# Mutating a minibinder against a Bordetella DUF1090 domain-containing protein

Target sequence: MSVLPRLSYWVASTVLIAPALCAQAAPAAAIQDCSALRSCAAKFCHIENDIAAAQANGNTHREAGLRRALSEARGSCTDESLRKDRLQAIDERKEEVQEREEELAEARAKGKQDKINKAQRKLEEAQADLKDAEDELQR

Starting binder: NEFLERVKKRVEEFLKRLEEQHEKTIKELKAVAKEKGAKADDKAFLDMLFAIKREFFKIRKILRKIVYALEKRIRGRAQ

Predicted structure:
Amino acid sequence: MSVLPRLSYWVASTVLIAPALCAQAAPAAAIQDCSALRSCAAKFCHIENDIAAAQANGNTHREAGLRRALSEARGSCTDESLRKDRLQAIDERKEEVQEREEELAEARAKGKQDKINKAQRKLEEAQADLKDAEDELQR
Amino acid sequence: NEFLERVKKRVEEFLKRLEEQHEKTIKELKAVAKEKGAKADDKAFLDMLFAIKREFFKIRKILRKIVYALEKRIRGRAQ
Repeated sequence: MSVLPRLSYWVASTVLIAPALCAQAAPAAAIQDCSALRSCAAKFCHIENDIAAAQANGNTHREAGLRRALSEARGSCTDESLRKDRLQAIDERKEEVQEREEELAEARAKGKQDKINKAQRKLEEAQADLKDAEDELQR
Repeated sequence: NEFLERVKKRVEEFLKRLEEQHEKTIKELKAVAKEKGAKADDKAFLDMLFAIKREFFKIRKILRKIVYALEKRIRGRAQ
């Protein structure tokens, strides 16, 4: 009936429980399904998935950067603020489309075919960027 | 936030007046060209017209970025 038997029992029980708790705390590569989420919740979910991928790859610098990004997003993102930022991005893309339209009009007025072709390609790119920004508003 | 919101509103009002004045200026330049018998597709006139439009787009872009920066600062201070 010495302190040794109680200490051995306590140490053995603690050791068995502690390894199980540590193993439970390190499930790498747990990718969440974000498809049902929108707005800030979807943004957080995607960042959490990127963190899991960085952990699985052992990329500690990328993981640290992503954890800072998640902390900053949780502190500042609201569904309203995200919507406003996406509307601003749409307005910026609309202005770029207008600029490309004016450049195309100038090229057509001056009649230089190489300039017309380049301006048309740039306009198409700006229109695609606008569509992408409009689609992002819905996510 | 009251001061920043007043500044933002004043910049937005200036931006609206600037856009209206730009459209008026473009119309006036085209009218002057017609009165002098200049063709609307004269190279010198087209170069001037498109240069004015490019400078307007630059100024409008800057002002819109300022409005957005003010909006973000107002949001940051409210949090």

Every structure and binding outcome here comes from computation, and none has been measured.

## Arginine 64 to isoleucine, glutamate 71 to glycine

Would these mutations impair recognition of the target? Yes, recognition is predicted to suffer.

In the starting design, our baseline, Arg64 on the binder's second helix lies against the target's Glu95 and forms a salt bridge with it. Isoleucine is short and uncharged, and only grazes Glu95. Gly71 gives up a faint contact with the target's Lys84, and glycine tends to destabilize helices. Either could contribute.

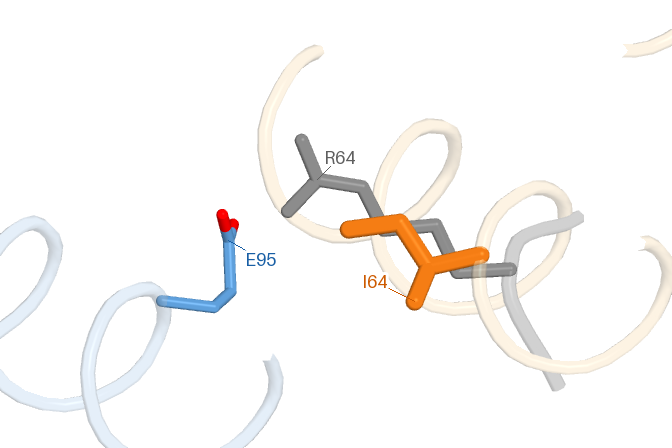
Arginine 64 to isoleucine beside Glu95, with old side chains in gray, new ones in orange and target residues in blue. Each close-up shows one of several predicted models, with close polar atoms joined by dashes; the description keeps to bonds found in a majority of the models.

## Lysine 53 to arginine, arginine 64 to lysine, glutamate 71 to aspartate

Is this variant an upgrade? No, it is a predicted downgrade.

Every charge is conserved. Lys64 keeps the salt bridge to the target's Glu95 and adds one to Asp91, while Asp71 still brushes Lys84. Arg53 pairs with the target's Glu102 but no longer rests against it as lysine does, a possible source of the decline.

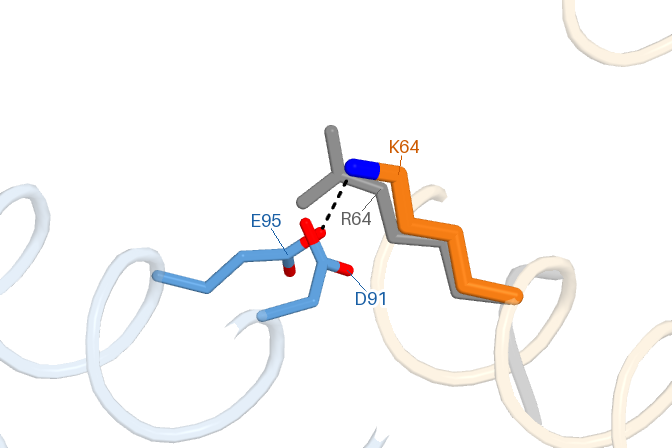
Arginine 64 to lysine, with the target's Asp91 and Glu95.

## Phenylalanine 50 to isoleucine, glutamine 79 to leucine

Imagine the baseline with just these mutations: how would its affinity compare? Predicted affinity is far lower, with no reliable binding arrangement.

The binder's Phe50 ring lies across the target's Ala105 and Glu106, a patch that smaller, branched isoleucine may cover poorly. Gln79, at the binder's tip, only skims the target's Ser76, so losing the ring seems the likelier cause.

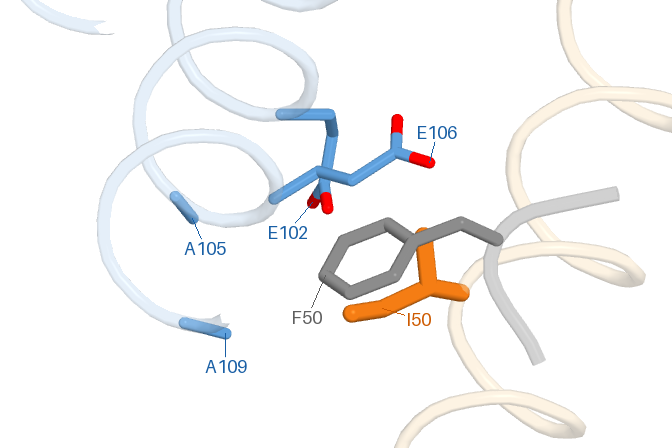
Phenylalanine 50 to isoleucine near the target's Glu102, Ala105, Glu106 and Ala109.

## Leucine 46 to isoleucine, lysine 53 to serine, glutamate 71 to phenylalanine

Should we expect a boost in binding? No, the prediction is a steep decline, and the binder's placement becomes uncertain.

Serine lacks the length and charge that Lys53 offers the target's Glu102. The binder's Leu46 and Glu71 make only glancing contacts, with Ala109 and Lys84 respectively, but Phe71 brings a greasy ring to a charged neighborhood. The blame cannot be divided among them.

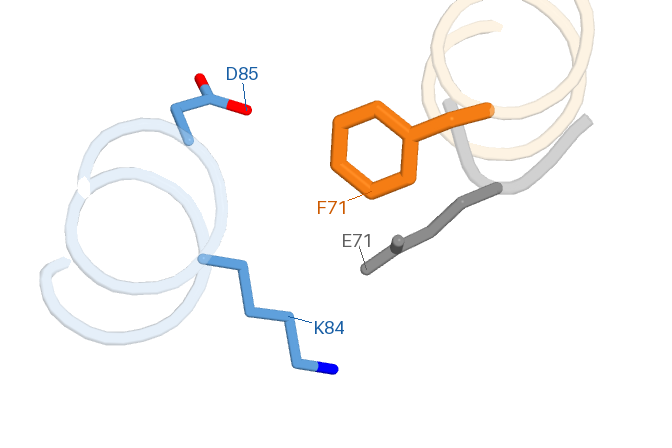
Glutamate 71 to phenylalanine near the target's Lys84 and Asp85.

## Isoleucine 59 to lysine, arginine 64 to lysine, glutamate 71 to aspartate

Do these mutations leave binding intact, or change it? They change predicted binding for the better, and this variant becomes the baseline.

Lys64 again bridges the target's Asp91 and Glu95, where arginine pairs only with Glu95, and Asp71 stays marginal. Position 59 has no lasting target contact either way, though extra positive charge may suit this acidic surface.

The earlier variant with Lys64 and Asp71 fares worse, so the difference lies in keeping Lys53, adding Lys59, or both.

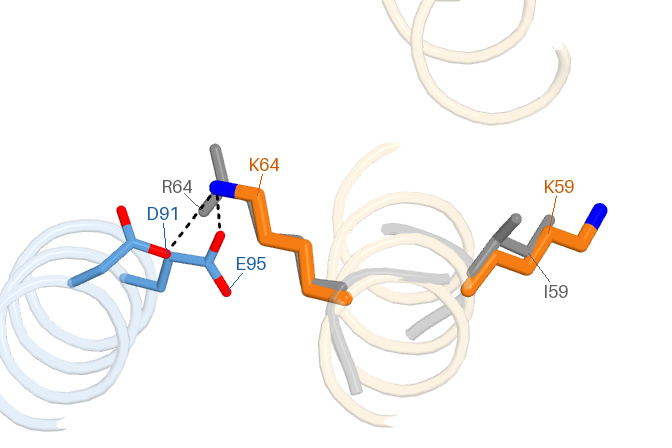
Arginine 64 to lysine and isoleucine 59 to lysine, with the target's Asp91 and Glu95.

## Arginine 60 to histidine, lysine 64 to glycine, arginine 75 to lysine

Is recognition impaired in this variant? Yes, severely according to the prediction, which finds no convincing complex.

The binder's Arg60 and Lys64 both pair with the target's Glu95, and Arg60 also hydrogen-bonds to Gln98. Mostly neutral histidine and glycine would leave Glu95 without these charged partners. Lys75 keeps the charge that Arg75 offers the target's Asp85, so it looks the mildest change.

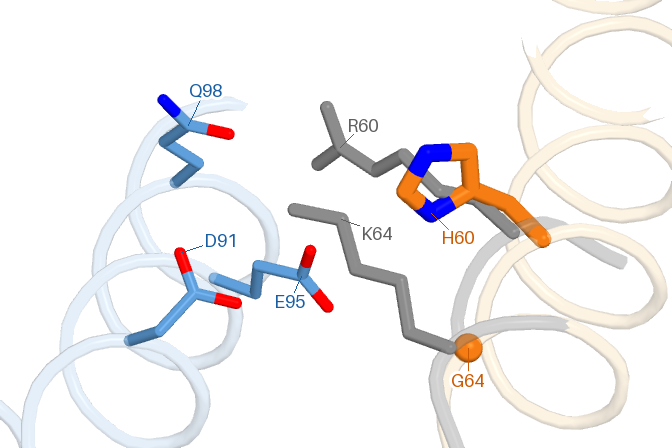
Arginine 60 to histidine and lysine 64 to glycine, overlaid on the baseline pose near the target's Asp91, Glu95 and Gln98.

## Arginine 54 to glutamate, phenylalanine 57 to leucine

Does this pair count as an upgrade? No, it is a large predicted downgrade.

Arg54 forms a salt bridge with the target's Glu106. Glutamate reverses the charge and loses the contact, plausibly through repulsion, and the binder's nearby Asp47 also lets go of the target's Lys110. Leu57 still lies against the target's Gln98 and Glu99 but loses the ring's contact with Glu102.

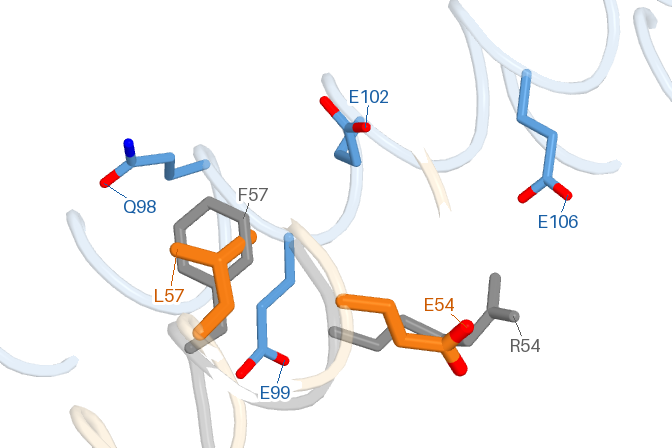
Phenylalanine 57 to leucine and arginine 54 to glutamate, with the target's Gln98, Glu99, Glu102 and Glu106.

## Alanine 38 to leucine, isoleucine 66 to arginine

How would a binder differing only by these mutations compare? Its predicted affinity is higher, and it becomes the new baseline.

Neither position 38, in a binder loop, nor 66, on the second helix, holds a contact with the target before or after. Elsewhere, the binder's Tyr68 moves its hydrogen bond from the target's Asp85 to Asp91 and settles against Glu92, while Asp71 gains a hydrogen bond to Gln88. The effect seems indirect, perhaps through helix positioning or overall charge.

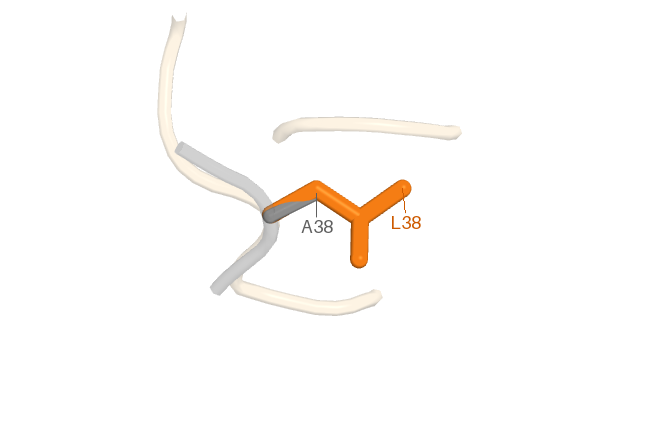
Alanine 38 to leucine, with no target residue close enough to draw.

## Phenylalanine 57 to leucine, lysine 64 to arginine, glutamate in place of aspartate 71

Is a boost likely here? No, expect a decline in computed binding.

Leu57 keeps phenylalanine's target partners this time. The other mutations restore the starting residues: Arg64 drops the salt bridge to the target's Asp91, and Glu71 loses the hydrogen bond to Gln88. The binder's Arg75 also loses its hydrogen bonds to the target's Ser81. The shorter Lys64 and Asp71 seem to fit this stretch better.

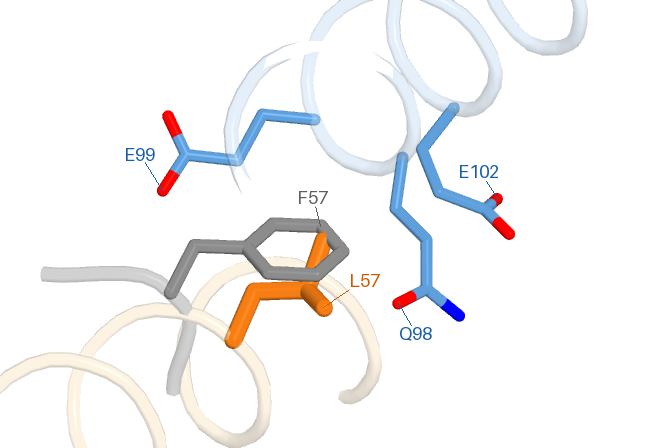
Phenylalanine 57 to leucine, with the target's Gln98, Glu99 and Glu102.

## Leucine 46 to valine, tyrosine 68 to leucine, arginine 75 to tryptophan

Does binding hold steady or shift? It shifts for the worse in the prediction.

Val46 keeps leucine's contact with the target's Ala109 and adds Lys110. Leu68, lacking tyrosine's ring and hydroxyl, retains the target's Gln88 but loses Asp91 and Glu92. Trp75 lies against the target's Glu80, Ser81 and Lys84, but gives up arginine's hydrogen bonds to Ser81 and salt bridge to Asp85. Hydrophobic contact seems a poor substitute for these polar links.

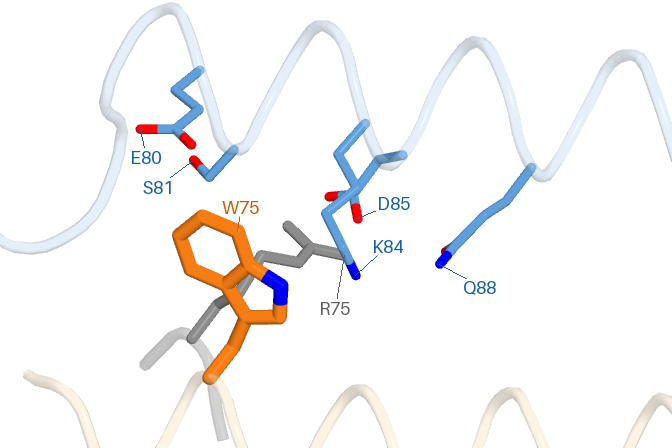
Arginine 75 to tryptophan among the target's Glu80, Ser81, Lys84, Asp85 and Gln88.

## Lysine 64 to valine, arginine 75 to asparagine

Suppose someone claims this pair impairs recognition. True? Yes, the prediction agrees.

Both long, positive side chains become short and neutral. Val64 hardly reaches the target's Glu95 and cannot form salt bridges with it or Asp91. Asn75 loses the target's Ser81 and Asp85 and just brushes Lys84. The binder's Arg77 takes up those lost partners, apparently without making up the difference.

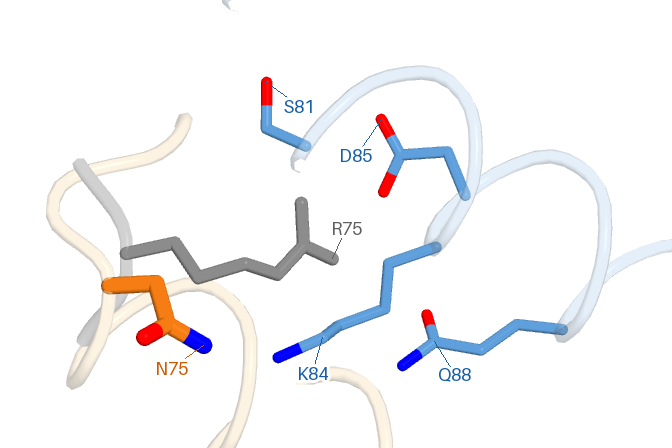
Arginine 75 to asparagine near the target's Ser81, Lys84, Asp85 and Gln88.

## Phenylalanine 50 to isoleucine, tyrosine 68 to histidine

Are these mutations an upgrade? No, they are a modelled downgrade.

Ile50 stays against the target's Glu106 but loses Ala105, supporting the idea that the ring covers this patch better. His68 keeps the target's Gln88 and Glu92 and hydrogen-bonds to the latter, but loses tyrosine's hold on Asp91. Both smaller side chains cover less of the target helix.

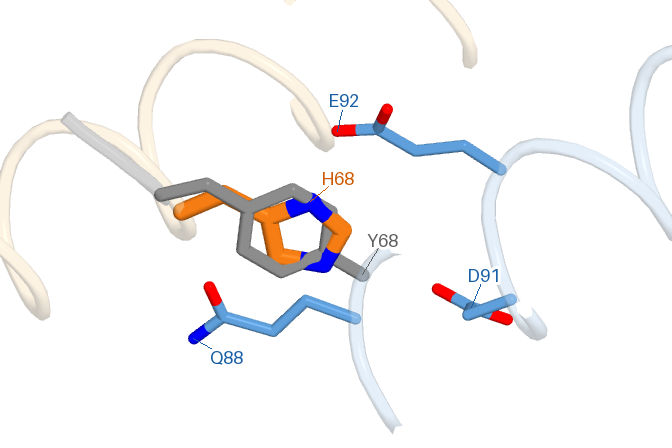
Tyrosine 68 to histidine, with the target's Gln88, Asp91 and Glu92.

## Lysine 53 to arginine, phenylalanine 57 to serine

Picture the baseline with only this pair changed: where does its affinity land? Lower, by prediction.

Phe57 spreads over the target's Gln98, Glu99 and Glu102, whose side chains offer carbon surface beneath their polar tips. Serine trades that coverage for a hydrogen bond to Glu102, probably a poor exchange. Arg53 still leans on Glu102, but without lysine's salt bridge.

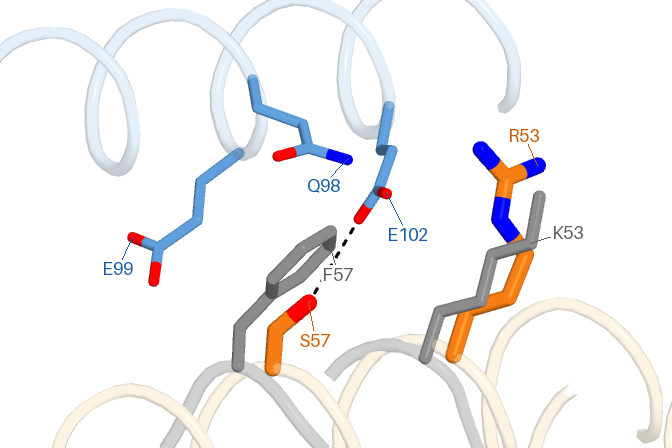
Phenylalanine 57 to serine and lysine 53 to arginine, with the target's Gln98, Glu99 and Glu102.

## Leucine 46 to threonine, phenylalanine 57 to methionine, lysine 64 to glutamate

Should this combination boost binding? No, predicted binding drops sharply, and no dependable pose emerges.

Glu64 puts a negative charge where lysine pairs with the target's Asp91 and Glu95, making repulsion the leading suspect. Thr46 offers the target's Ala109 less hydrophobic surface, and Met57 replaces a flat ring with a flexible chain, so both may add to the damage.

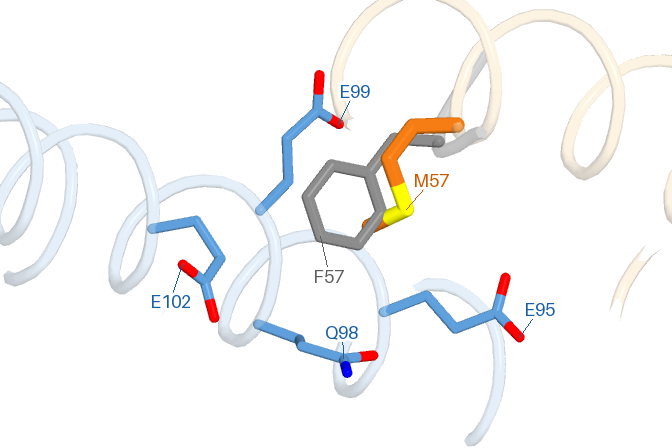
Phenylalanine 57 to methionine, overlaid on the baseline pose near the target's Glu95, Gln98, Glu99 and Glu102.

## Leucine 46 to tyrosine, phenylalanine 57 to leucine, lysine 61 to alanine

Will binding stay as it is, or change? It is predicted to stay about the same, and the baseline is kept.

Tyr46 loses the target's Ala109, which the binder's Phe50 picks up. Leu57 preserves the contacts with the target's Gln98, Glu99 and Glu102. Ala61 gives up lysine's salt bridge to Glu99, and the binder's Asp47 and Lys53 lose theirs too.

Some salt bridges therefore look dispensable. Leucine's acceptability at 57 also points toward Glu54 as the main problem in their earlier pairing.

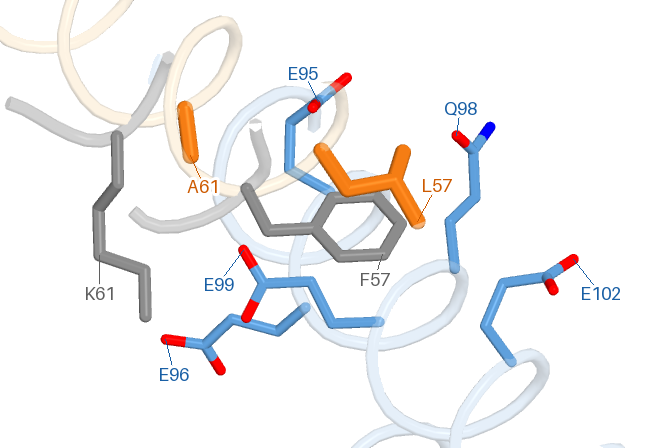
Phenylalanine 57 to leucine and lysine 61 to alanine, with the target's Glu95, Glu96, Gln98, Glu99 and Glu102.

## Lysine 64 to glycine, lysine 65 to glutamate

Would this variant recognize the target less well? Yes, far less well in the prediction, which cannot place it with confidence.

Gly64 removes the side chain that bridges the target's Asp91 and Glu95 and may loosen the helix. Lys65 only skims the target's Glu92, but glutamate there would bring like charges together. Both mutations make the binder less positive opposite an acidic patch.

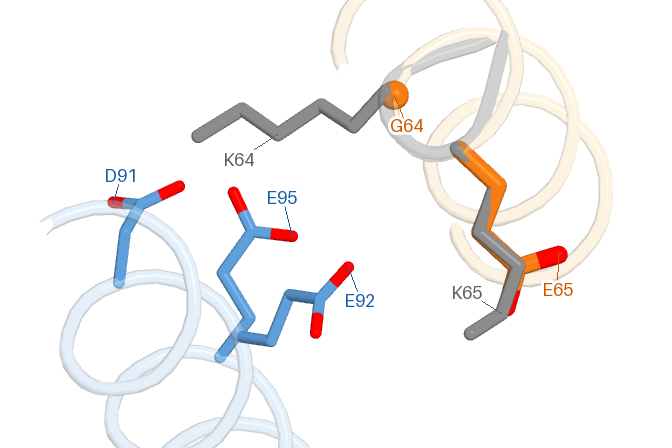
Lysine 64 to glycine and lysine 65 to glutamate, overlaid on the baseline pose near the target's Asp91, Glu92 and Glu95.

## Lysine 53 to isoleucine, arginine 54 to lysine

Is this an upgrade? It is more of a predicted sidegrade, so the baseline stays.

Ile53 loses the salt bridge to the target's Glu102 but still rests against it, while Lys54 preserves arginine's salt bridge to Glu106. Position 53 may not need a charge, and position 54 seems to accept either positive residue.

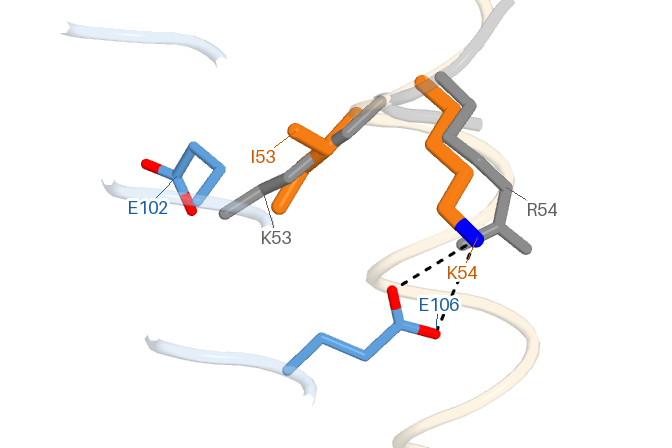
Lysine 53 to isoleucine and arginine 54 to lysine, with the target's Glu102 and Glu106.

## Leucine 46 to tyrosine, phenylalanine 50 to glutamine, lysine 53 to arginine

Imagine the baseline carrying these mutations: how does it compare? Expected affinity is far lower, and the binder adopts a different pose.

All three positions leave the target's stretch from Glu102 to Ala109. Tyr46 now meets the target's Glu136, Gln50 grazes Ala89, and Arg53 pairs with Asp129 while crowding the like-charged Arg93. Since Tyr46 is tolerated in another variant, losing the Phe50 ring is a plausible trigger, though Arg53 may share responsibility.

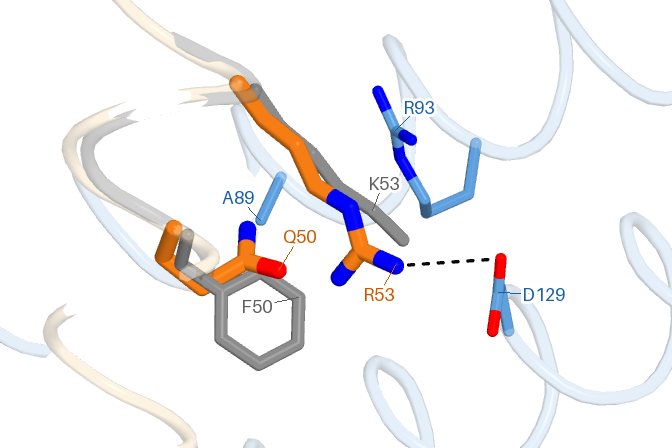
Lysine 53 to arginine and phenylalanine 50 to glutamine near the target's Ala89, Arg93 and Asp129, with the baseline binder overlaid on the variant's pose.

## The best design

The best design carries alanine 38 to leucine, isoleucine 59 to lysine, arginine 64 to lysine, isoleucine 66 to arginine and glutamate 71 to aspartate. It is predicted to bind better than the start, with a confidently modelled interface.

Final binder: NEFLERVKKRVEEFLKRLEEQHEKTIKELKAVAKEKGLKADDKAFLDMLFAIKREFFKKRKILKKRVYALDKRIRGRAQ

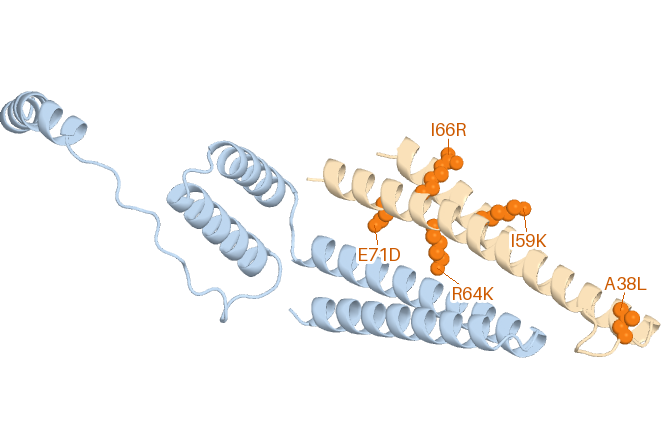
The final complex, with the target in pale blue, the binder in pale orange and side chains that differ from the start as orange spheres.

## What this target wants

The predictions favor a binder helix that presents positive charges and broad side chains to a long, acidic target helix. Because mutations always come in groups, each preference is an inference.

For charge, they favor binder Lys64 facing Asp91 and Glu95, Arg60 facing Glu95 and Gln98, arginine or lysine at 54 facing Glu106, and Arg75 reaching Ser81 and Asp85. For coverage, they favor Phe50 over the target's Ala105 and Glu106, phenylalanine or leucine at 57 over Gln98, Glu99 and Glu102, and Tyr68 along Gln88, Asp91 and Glu92. The binder's Asp71 adds a hydrogen bond to Gln88.

Binder positions 46 and 61 look more forgiving, and 53 accepts isoleucine, although every variant with arginine there fares worse. Leu38, Lys59 and Arg66 accompany predicted gains without steady target contacts.

The predictions disfavor acidic residues at binder positions 54, 64 and 65, short neutral residues at 64 and 75, serine at 57, and replacing Phe50 or Tyr68 with something smaller.